# A minibinder sheet against a plasmid maintenance killer protein

The starting design is an 80-residue minibinder that lays one face of a β-sheet across the helices and loops of its target, a bacterial plasmid maintenance system killer protein.

Target: MRHVMRYTLAMIKSFVDKATEQLFCEGSSKKLPVDVAGRALRKLDMLDAAVSVGDMRVPPGNRLHALQGDRAGQHAVSVNGQWRICFRFDGEDAYDVEICDYH

Starting design: MEKRAKIKVDGVEIDVELEEDKEEGSLYAVAQVVKDDLVIRTFFYAPLDSETAVVQYFVFRKVGDELEFIDQGTKVVKIQ

At the center, binder F43, Y45, F58 and F60 cover a largely nonpolar surface that includes target M46, A49 and P59. On one flank, binder D21 pairs with target R39 and R42, and the adjoining loop reaches target G61 and N80. On the other, strand 7 meets target L9, V51 and D55.

Every structure and binding effect here is computed, not measured. Each mutant is built on and compared with the baseline, the best design up to that point.

## The loop beside target R39

The first mutant combines the loop edits E23D and E24R with F58W on strand 6, and predicted binding is far weaker. In the baseline, E23 lies against target R39 and N80, E24 hydrogen-bonds to the backbone of target G61, and F58 covers target A49, A50 and D55. The mutant cannot be placed reliably, so the loss cannot be traced to a particular edit or contact.

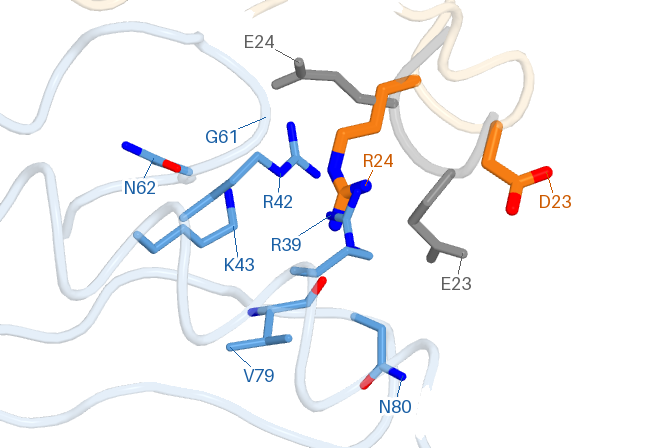
E23D and E24R laid onto the baseline pose near target R39, K43, G61 and N80, with old side chains gray, new ones orange and target residues blue. The close-ups each come from a single predicted structure, whose polar contacts are dashed; the text follows the consensus of the predictions, so the two can differ.

E23Y alone makes predicted binding stronger. Tyrosine keeps the contacts with target R39 and N80 and adds a hydrogen bond to the backbone of target G81, although binder Q32 slips off target Y7. The ring probably offers the arginine a broad surface while extending a hydroxyl toward the backbone. This mutant becomes the baseline.

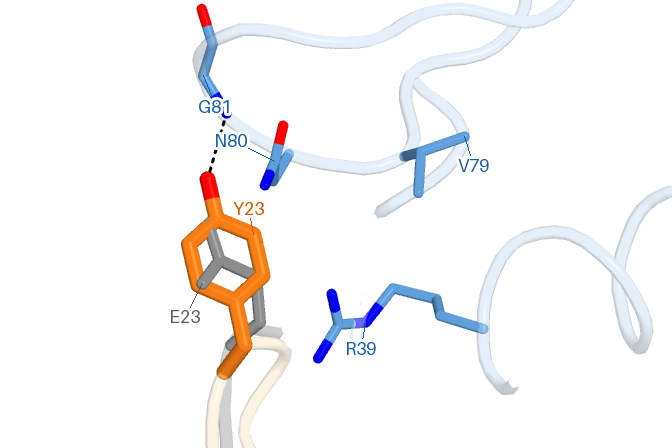
E23Y beside target R39, V79, N80 and G81.

## The middle of the sheet

With F43Y, on strand 5, predicted binding is much weaker. F43 sits against target D45, M46 and A49, and the mutant has no dependable pose. The only addition is a hydroxyl, which may lack either room or a hydrogen-bond partner here.

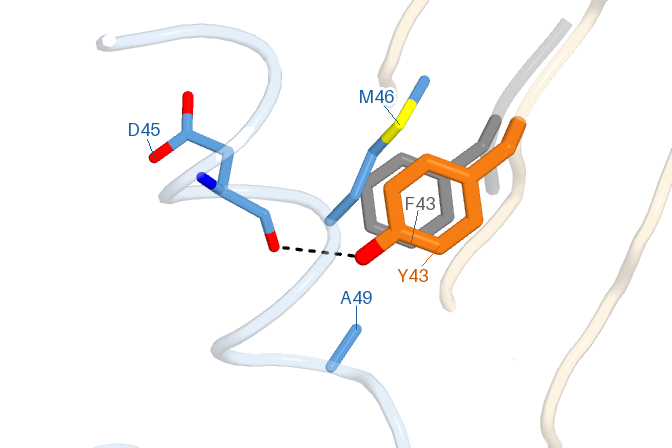
F43Y with target D45, M46 and A49.

Pairing Q32I on strand 4 with Y45I on strand 5 also weakens predicted binding greatly. Q32 only grazes target V4, and I32 finds no lasting partner. Y45 spans target P59 and P60, whereas I45 reaches only P59, and binder Q56 loses target V58. Aromatic rings stack well on prolines, so position 45 is the likelier cause, though neither edit is tested alone.

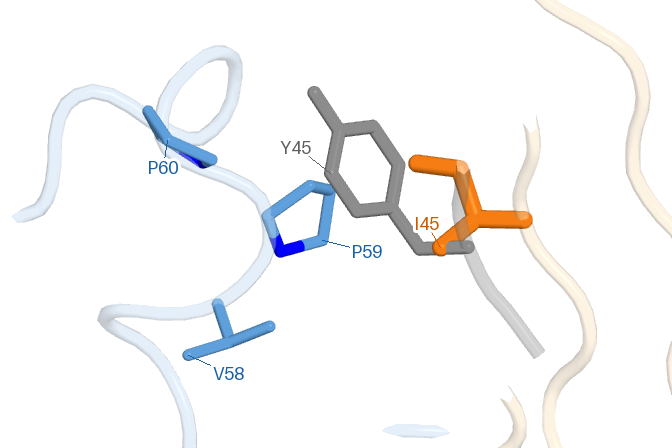
Y45I next to target V58, P59 and P60.

Predicted binding is far weaker when E24Y, A31L and Y45L are made together. In the current baseline, E24 touches target R39 and forms a salt bridge with target K43, while A31, on strand 4, has no persistent target contact. The edits remove that charge and the ring over the target prolines, but without a trustworthy pose their shares of the loss are unknown.

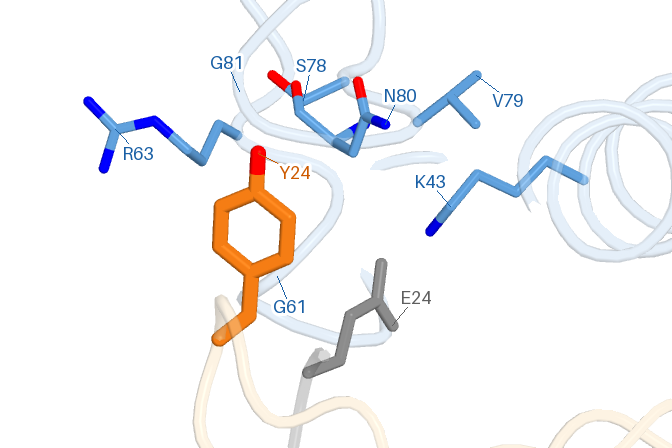
E24Y among target K43, G61, R63 and N80.

F43L gives weaker predicted binding. Leucine retains target M46 but lets go of target D45 and A49. Nearby packing loosens too: binder V30 loses target R42, Q56 loses target V58, and F60 loses target A49. New polar links, from binder E24 to target R39 and from binder R41 to the backbone of target D48, apparently do not compensate.

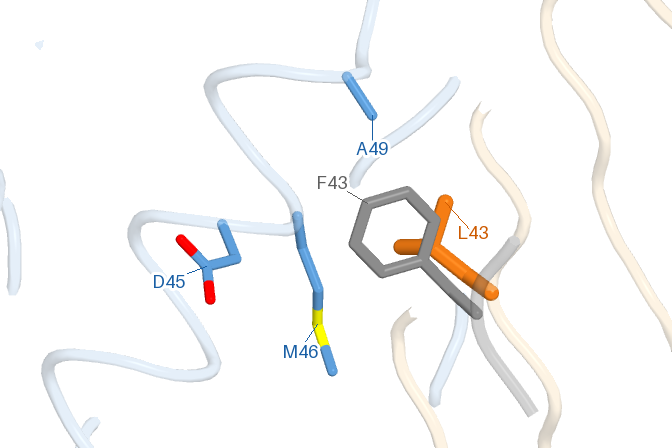
F43L with target D45, M46 and A49.

A mutant carrying Y28D and Q32W on strand 4 and F60I on strand 6 is also predicted to bind more weakly. D28 replaces ring packing on target R42 with a salt bridge, and W32 finds target M5. Where F60 rests on target M11 and A49, I60 merely brushes M11. The lost aromatic surfaces may outweigh the new contacts.

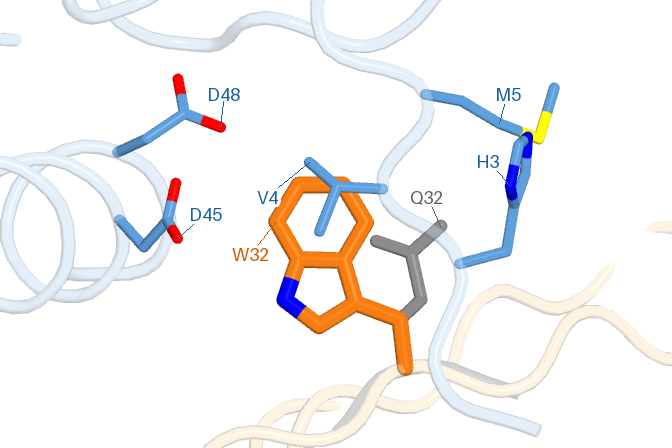
Q32W near target H3, V4, M5, D45 and D48.

## Strands 5 to 7, from target D55 to L9

Together, V54Q on strand 6 and Q72K on strand 7 strengthen predicted binding. Q54 reaches target V58, where valine has no regular contact. K72 turns a hydrogen bond with target D55 into a salt bridge and lays its chain along target V51 and D55. Lysine suits an acid beside a nonpolar patch, but the gain belongs to the pair, and both edits enter the baseline.

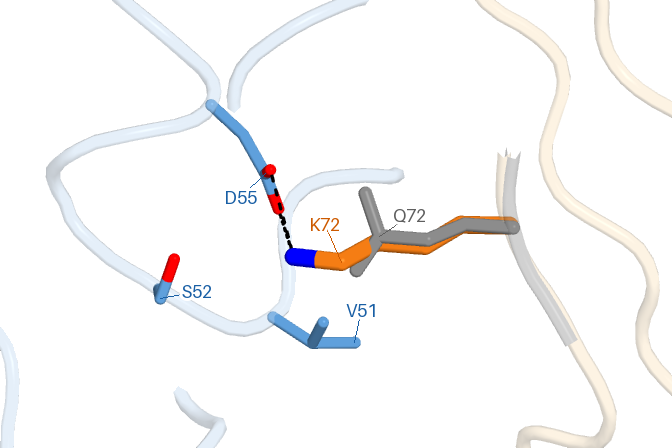
Q72K beside target V51, S52 and D55.

F43V leaves predicted binding about the same. Like leucine, valine keeps only target M46. This time, however, binder V30 moves from target R42 onto target D45 and M46, and binder R41 hydrogen-bonds to the backbone of target L9. This repacking, and valine's preference for strands, may explain why it fares better than leucine, although their baselines differ. The edit is not kept here.

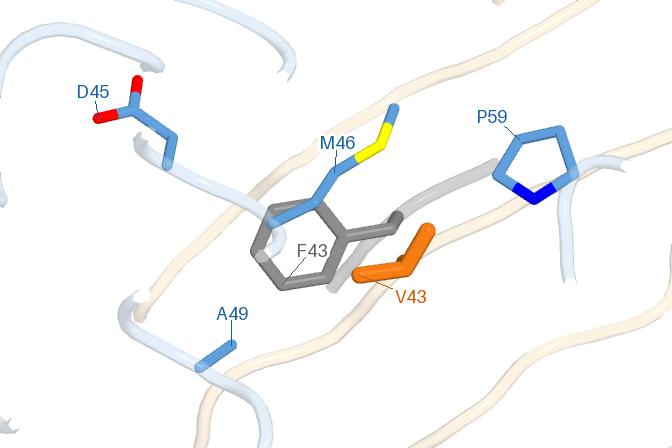
F43V with target D45, M46, A49 and P59.

Predicted binding is essentially unchanged by E66L, on strand 7. Both side chains only skim target L9, so the added hydrophobicity seems to have little to act on. E66 stays.

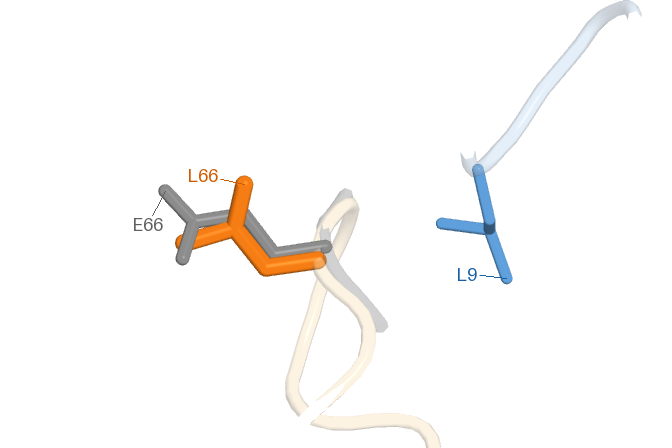
E66L near target L9.

## The target helix from R42 to A49

Stronger predicted binding follows from Y28Q. Tyrosine simply leans on target R42; glutamine keeps that contact, hydrogen-bonds to the arginine and also reaches target P59. A flexible, neutral amide appears to fit this space better than the ring. Q28 is carried forward.

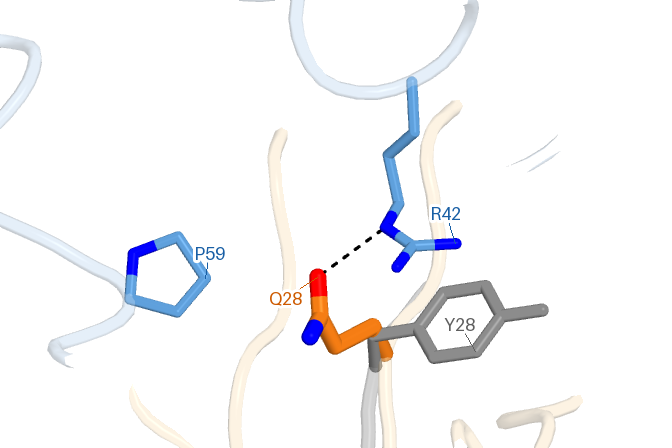
Y28Q with target R42 and P59.

The next mutant joins R41K and F43V on strand 5 with L67G on strand 7, and predicted binding is stronger. K41 gives up target Y7 but preserves the salt bridge with target D48, the backbone hydrogen bond to target L9 and the packing on target A49. V43 again keeps only target M46, with binder V30 filling in at target D45 and M46. G67 nearly abandons target L9 and M11, while binder E19 gains a salt bridge with target R42. These mixed changes do not clearly explain the gain or single out an edit. All three join the baseline.

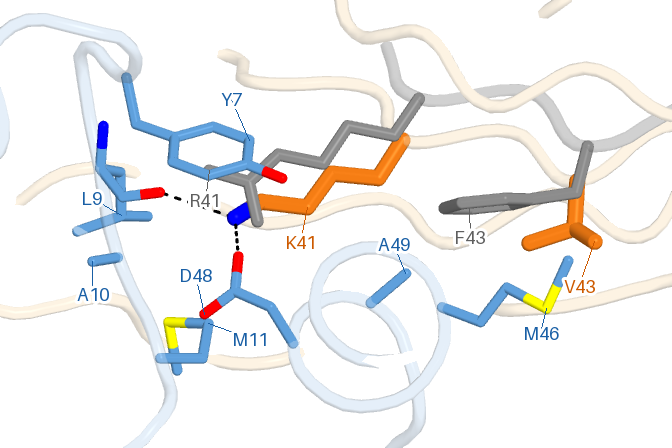
R41K and F43V among target Y7, L9, M46, D48 and A49.

## The rim of the interface

F69Y, on strand 7, makes no appreciable difference to predicted binding. Either ring lies against target V51 and E92, and the hydroxyl adds no hydrogen bond. F69 remains.

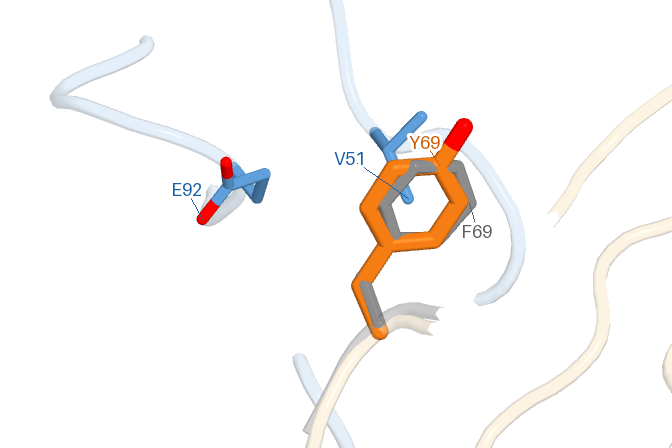
F69Y beside target V51 and E92.

Combining Q28D with Q32I weakens predicted binding. D28 forms a salt bridge with target R42 and touches target M46, but loses glutamine's packing on target R42 and P59. I32 drops the contact that Q32 makes with target Y7 in this baseline. Either loss could be responsible, and the new charge pair does not rescue the mutant.

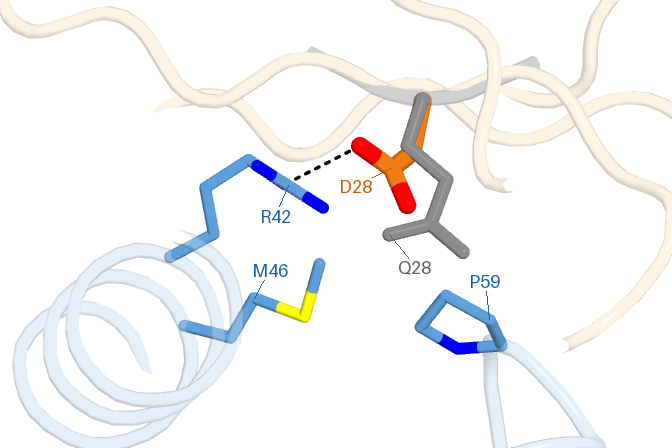
Q28D with target R42, M46 and P59.

With V34D, on strand 4, predicted binding holds about level. Packing on target T8 gives way to a hydrogen bond with the same residue, apparently an even exchange. The baseline keeps V34.

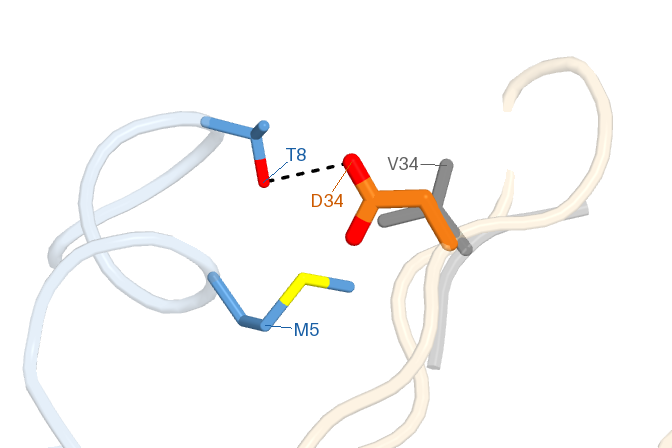
V34D near target M5 and T8.

## The binder loop and the aromatic center

E24D with Y45F yields much the same predicted binding as the baseline. D24 retains the salt bridge to target K43 and the contact with target G61, and adds a bridge to target R63. F45 covers target V58, P59 and P60 just as tyrosine does, suggesting that the ring matters more than its hydroxyl. Neither edit is adopted.

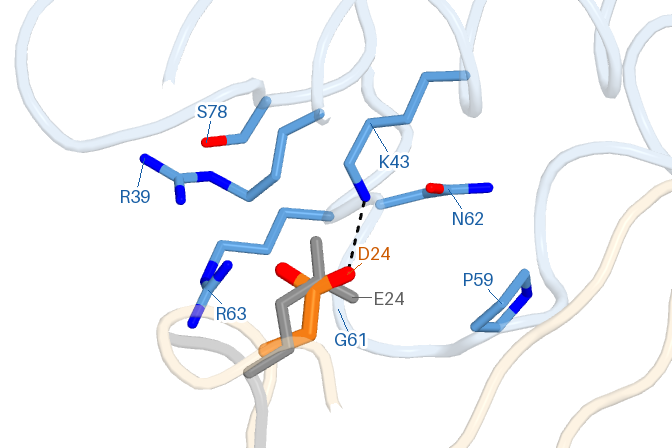
E24D, from the mutant with Y45F, near target K43, G61 and R63.

On its own, E24D likewise leaves predicted binding about unchanged. The shorter acid still meets target K43 and G61, now with an extra salt bridge to target R39. Such shifting pairs at a loop may be worth little, and the result implies that Y45F is roughly neutral too. E24 stays.

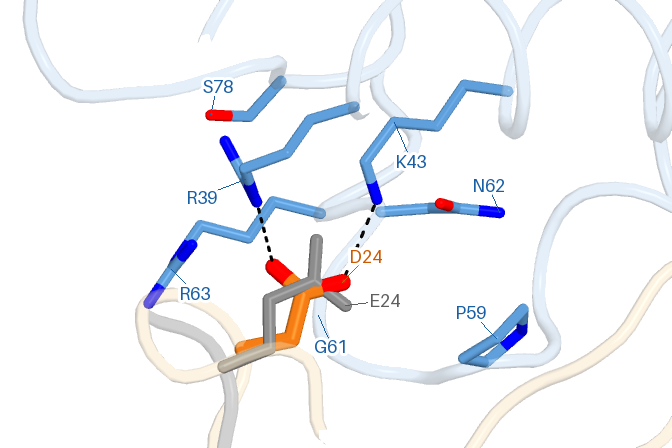
E24D alone near target R39, K43, G61 and R63.

Predicted binding becomes far weaker with K41L, Y45K and F58W. L41 touches target D45 and A49 but cannot make lysine's polar links to target D48 and L9. K45 keeps target P59 while losing target V58 and P60. W58 hydrogen-bonds to target D55 and the backbone of target A49, yet leaves target A50 and V51. Binder E19 also loses its bridge to target R42. Each edit sacrifices something, so the damage may be shared.

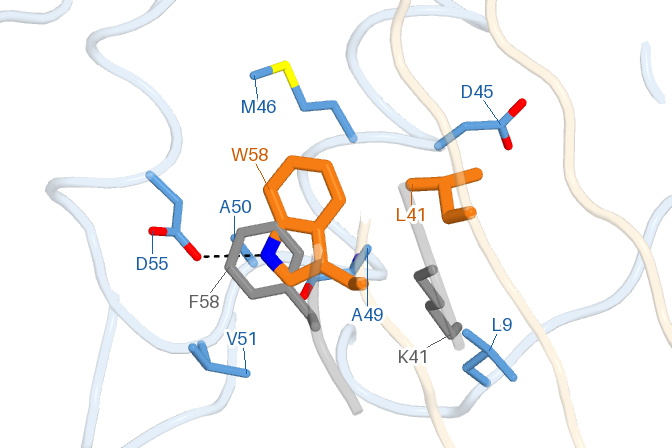
F58W and K41L among target L9, D45, A49, V51 and D55.

Restoring the starting residues through Y23E and Q28Y, together with F58H, gives weaker predicted binding. E23 keeps target R39 but loses target N80 and G81. Y28 hydrogen-bonds to target R42 here, but misses target P59. H58 forms hydrogen bonds to target D55 and the backbone of target A49 at the expense of packing on target A50 and D55. Because two favorable edits are undone, histidine's own effect is uncertain.

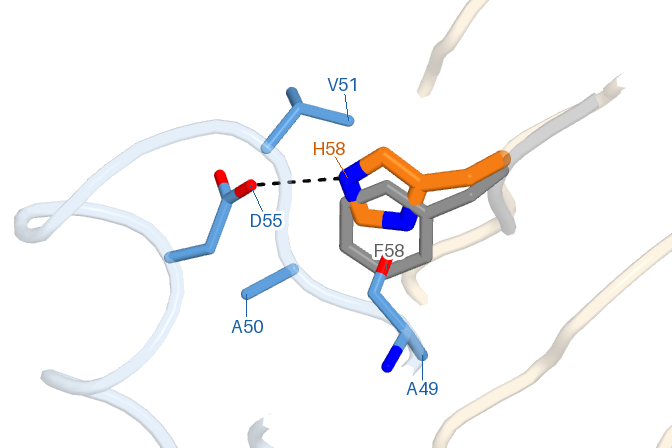
F58H with target A49, A50, V51 and D55.

## The interface as a whole

The highest-ranked design carries E23Y, Y28Q, R41K, F43V, V54Q, L67G and Q72K. Its predicted binding is far stronger than that of the start, and its interface is modelled with confidence.

Final design: MEKRAKIKVDGVEIDVELEEDKYEGSLQAVAQVVKDDLVIKTVFYAPLDSETAQVQYFVFRKVGDEGEFIDKGTKVVKIQ

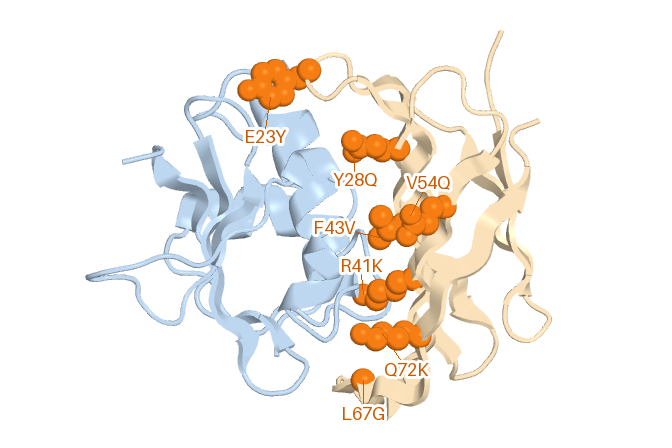
The final complex, with the target pale blue, the binder pale orange and side chains that differ from the start as orange spheres.

The predictions favor a nonpolar center framed by polar side chains matched to the target's charges. In the center, they favor tyrosine or phenylalanine at binder position 45 over target V58, P59 and P60, alongside binder F58 and F60 around target V51. Position 43, over target M46, takes phenylalanine, or valine supported by binder V30.

On the target's basic flank, the favored binder has acids at 19, 21 and 24, a tyrosine at 23 reaching the backbone of target G81, and a glutamine at 28 touching target R42 and P59. Lysines at binder 41 and 72 complement target D48 and D55. Binder positions 34, 66 and 69 tolerate the alternatives tried.

The predictions argue most directly against tyrosine or leucine at binder 43. They also disfavor mutants with a nonaromatic residue at 45, aspartate at 28, isoleucine or tryptophan at 32, or a replacement for F58 or F60, although those edits appear only in combinations. Against this target, an added salt bridge or hydrogen bond is most promising when the surrounding packing survives.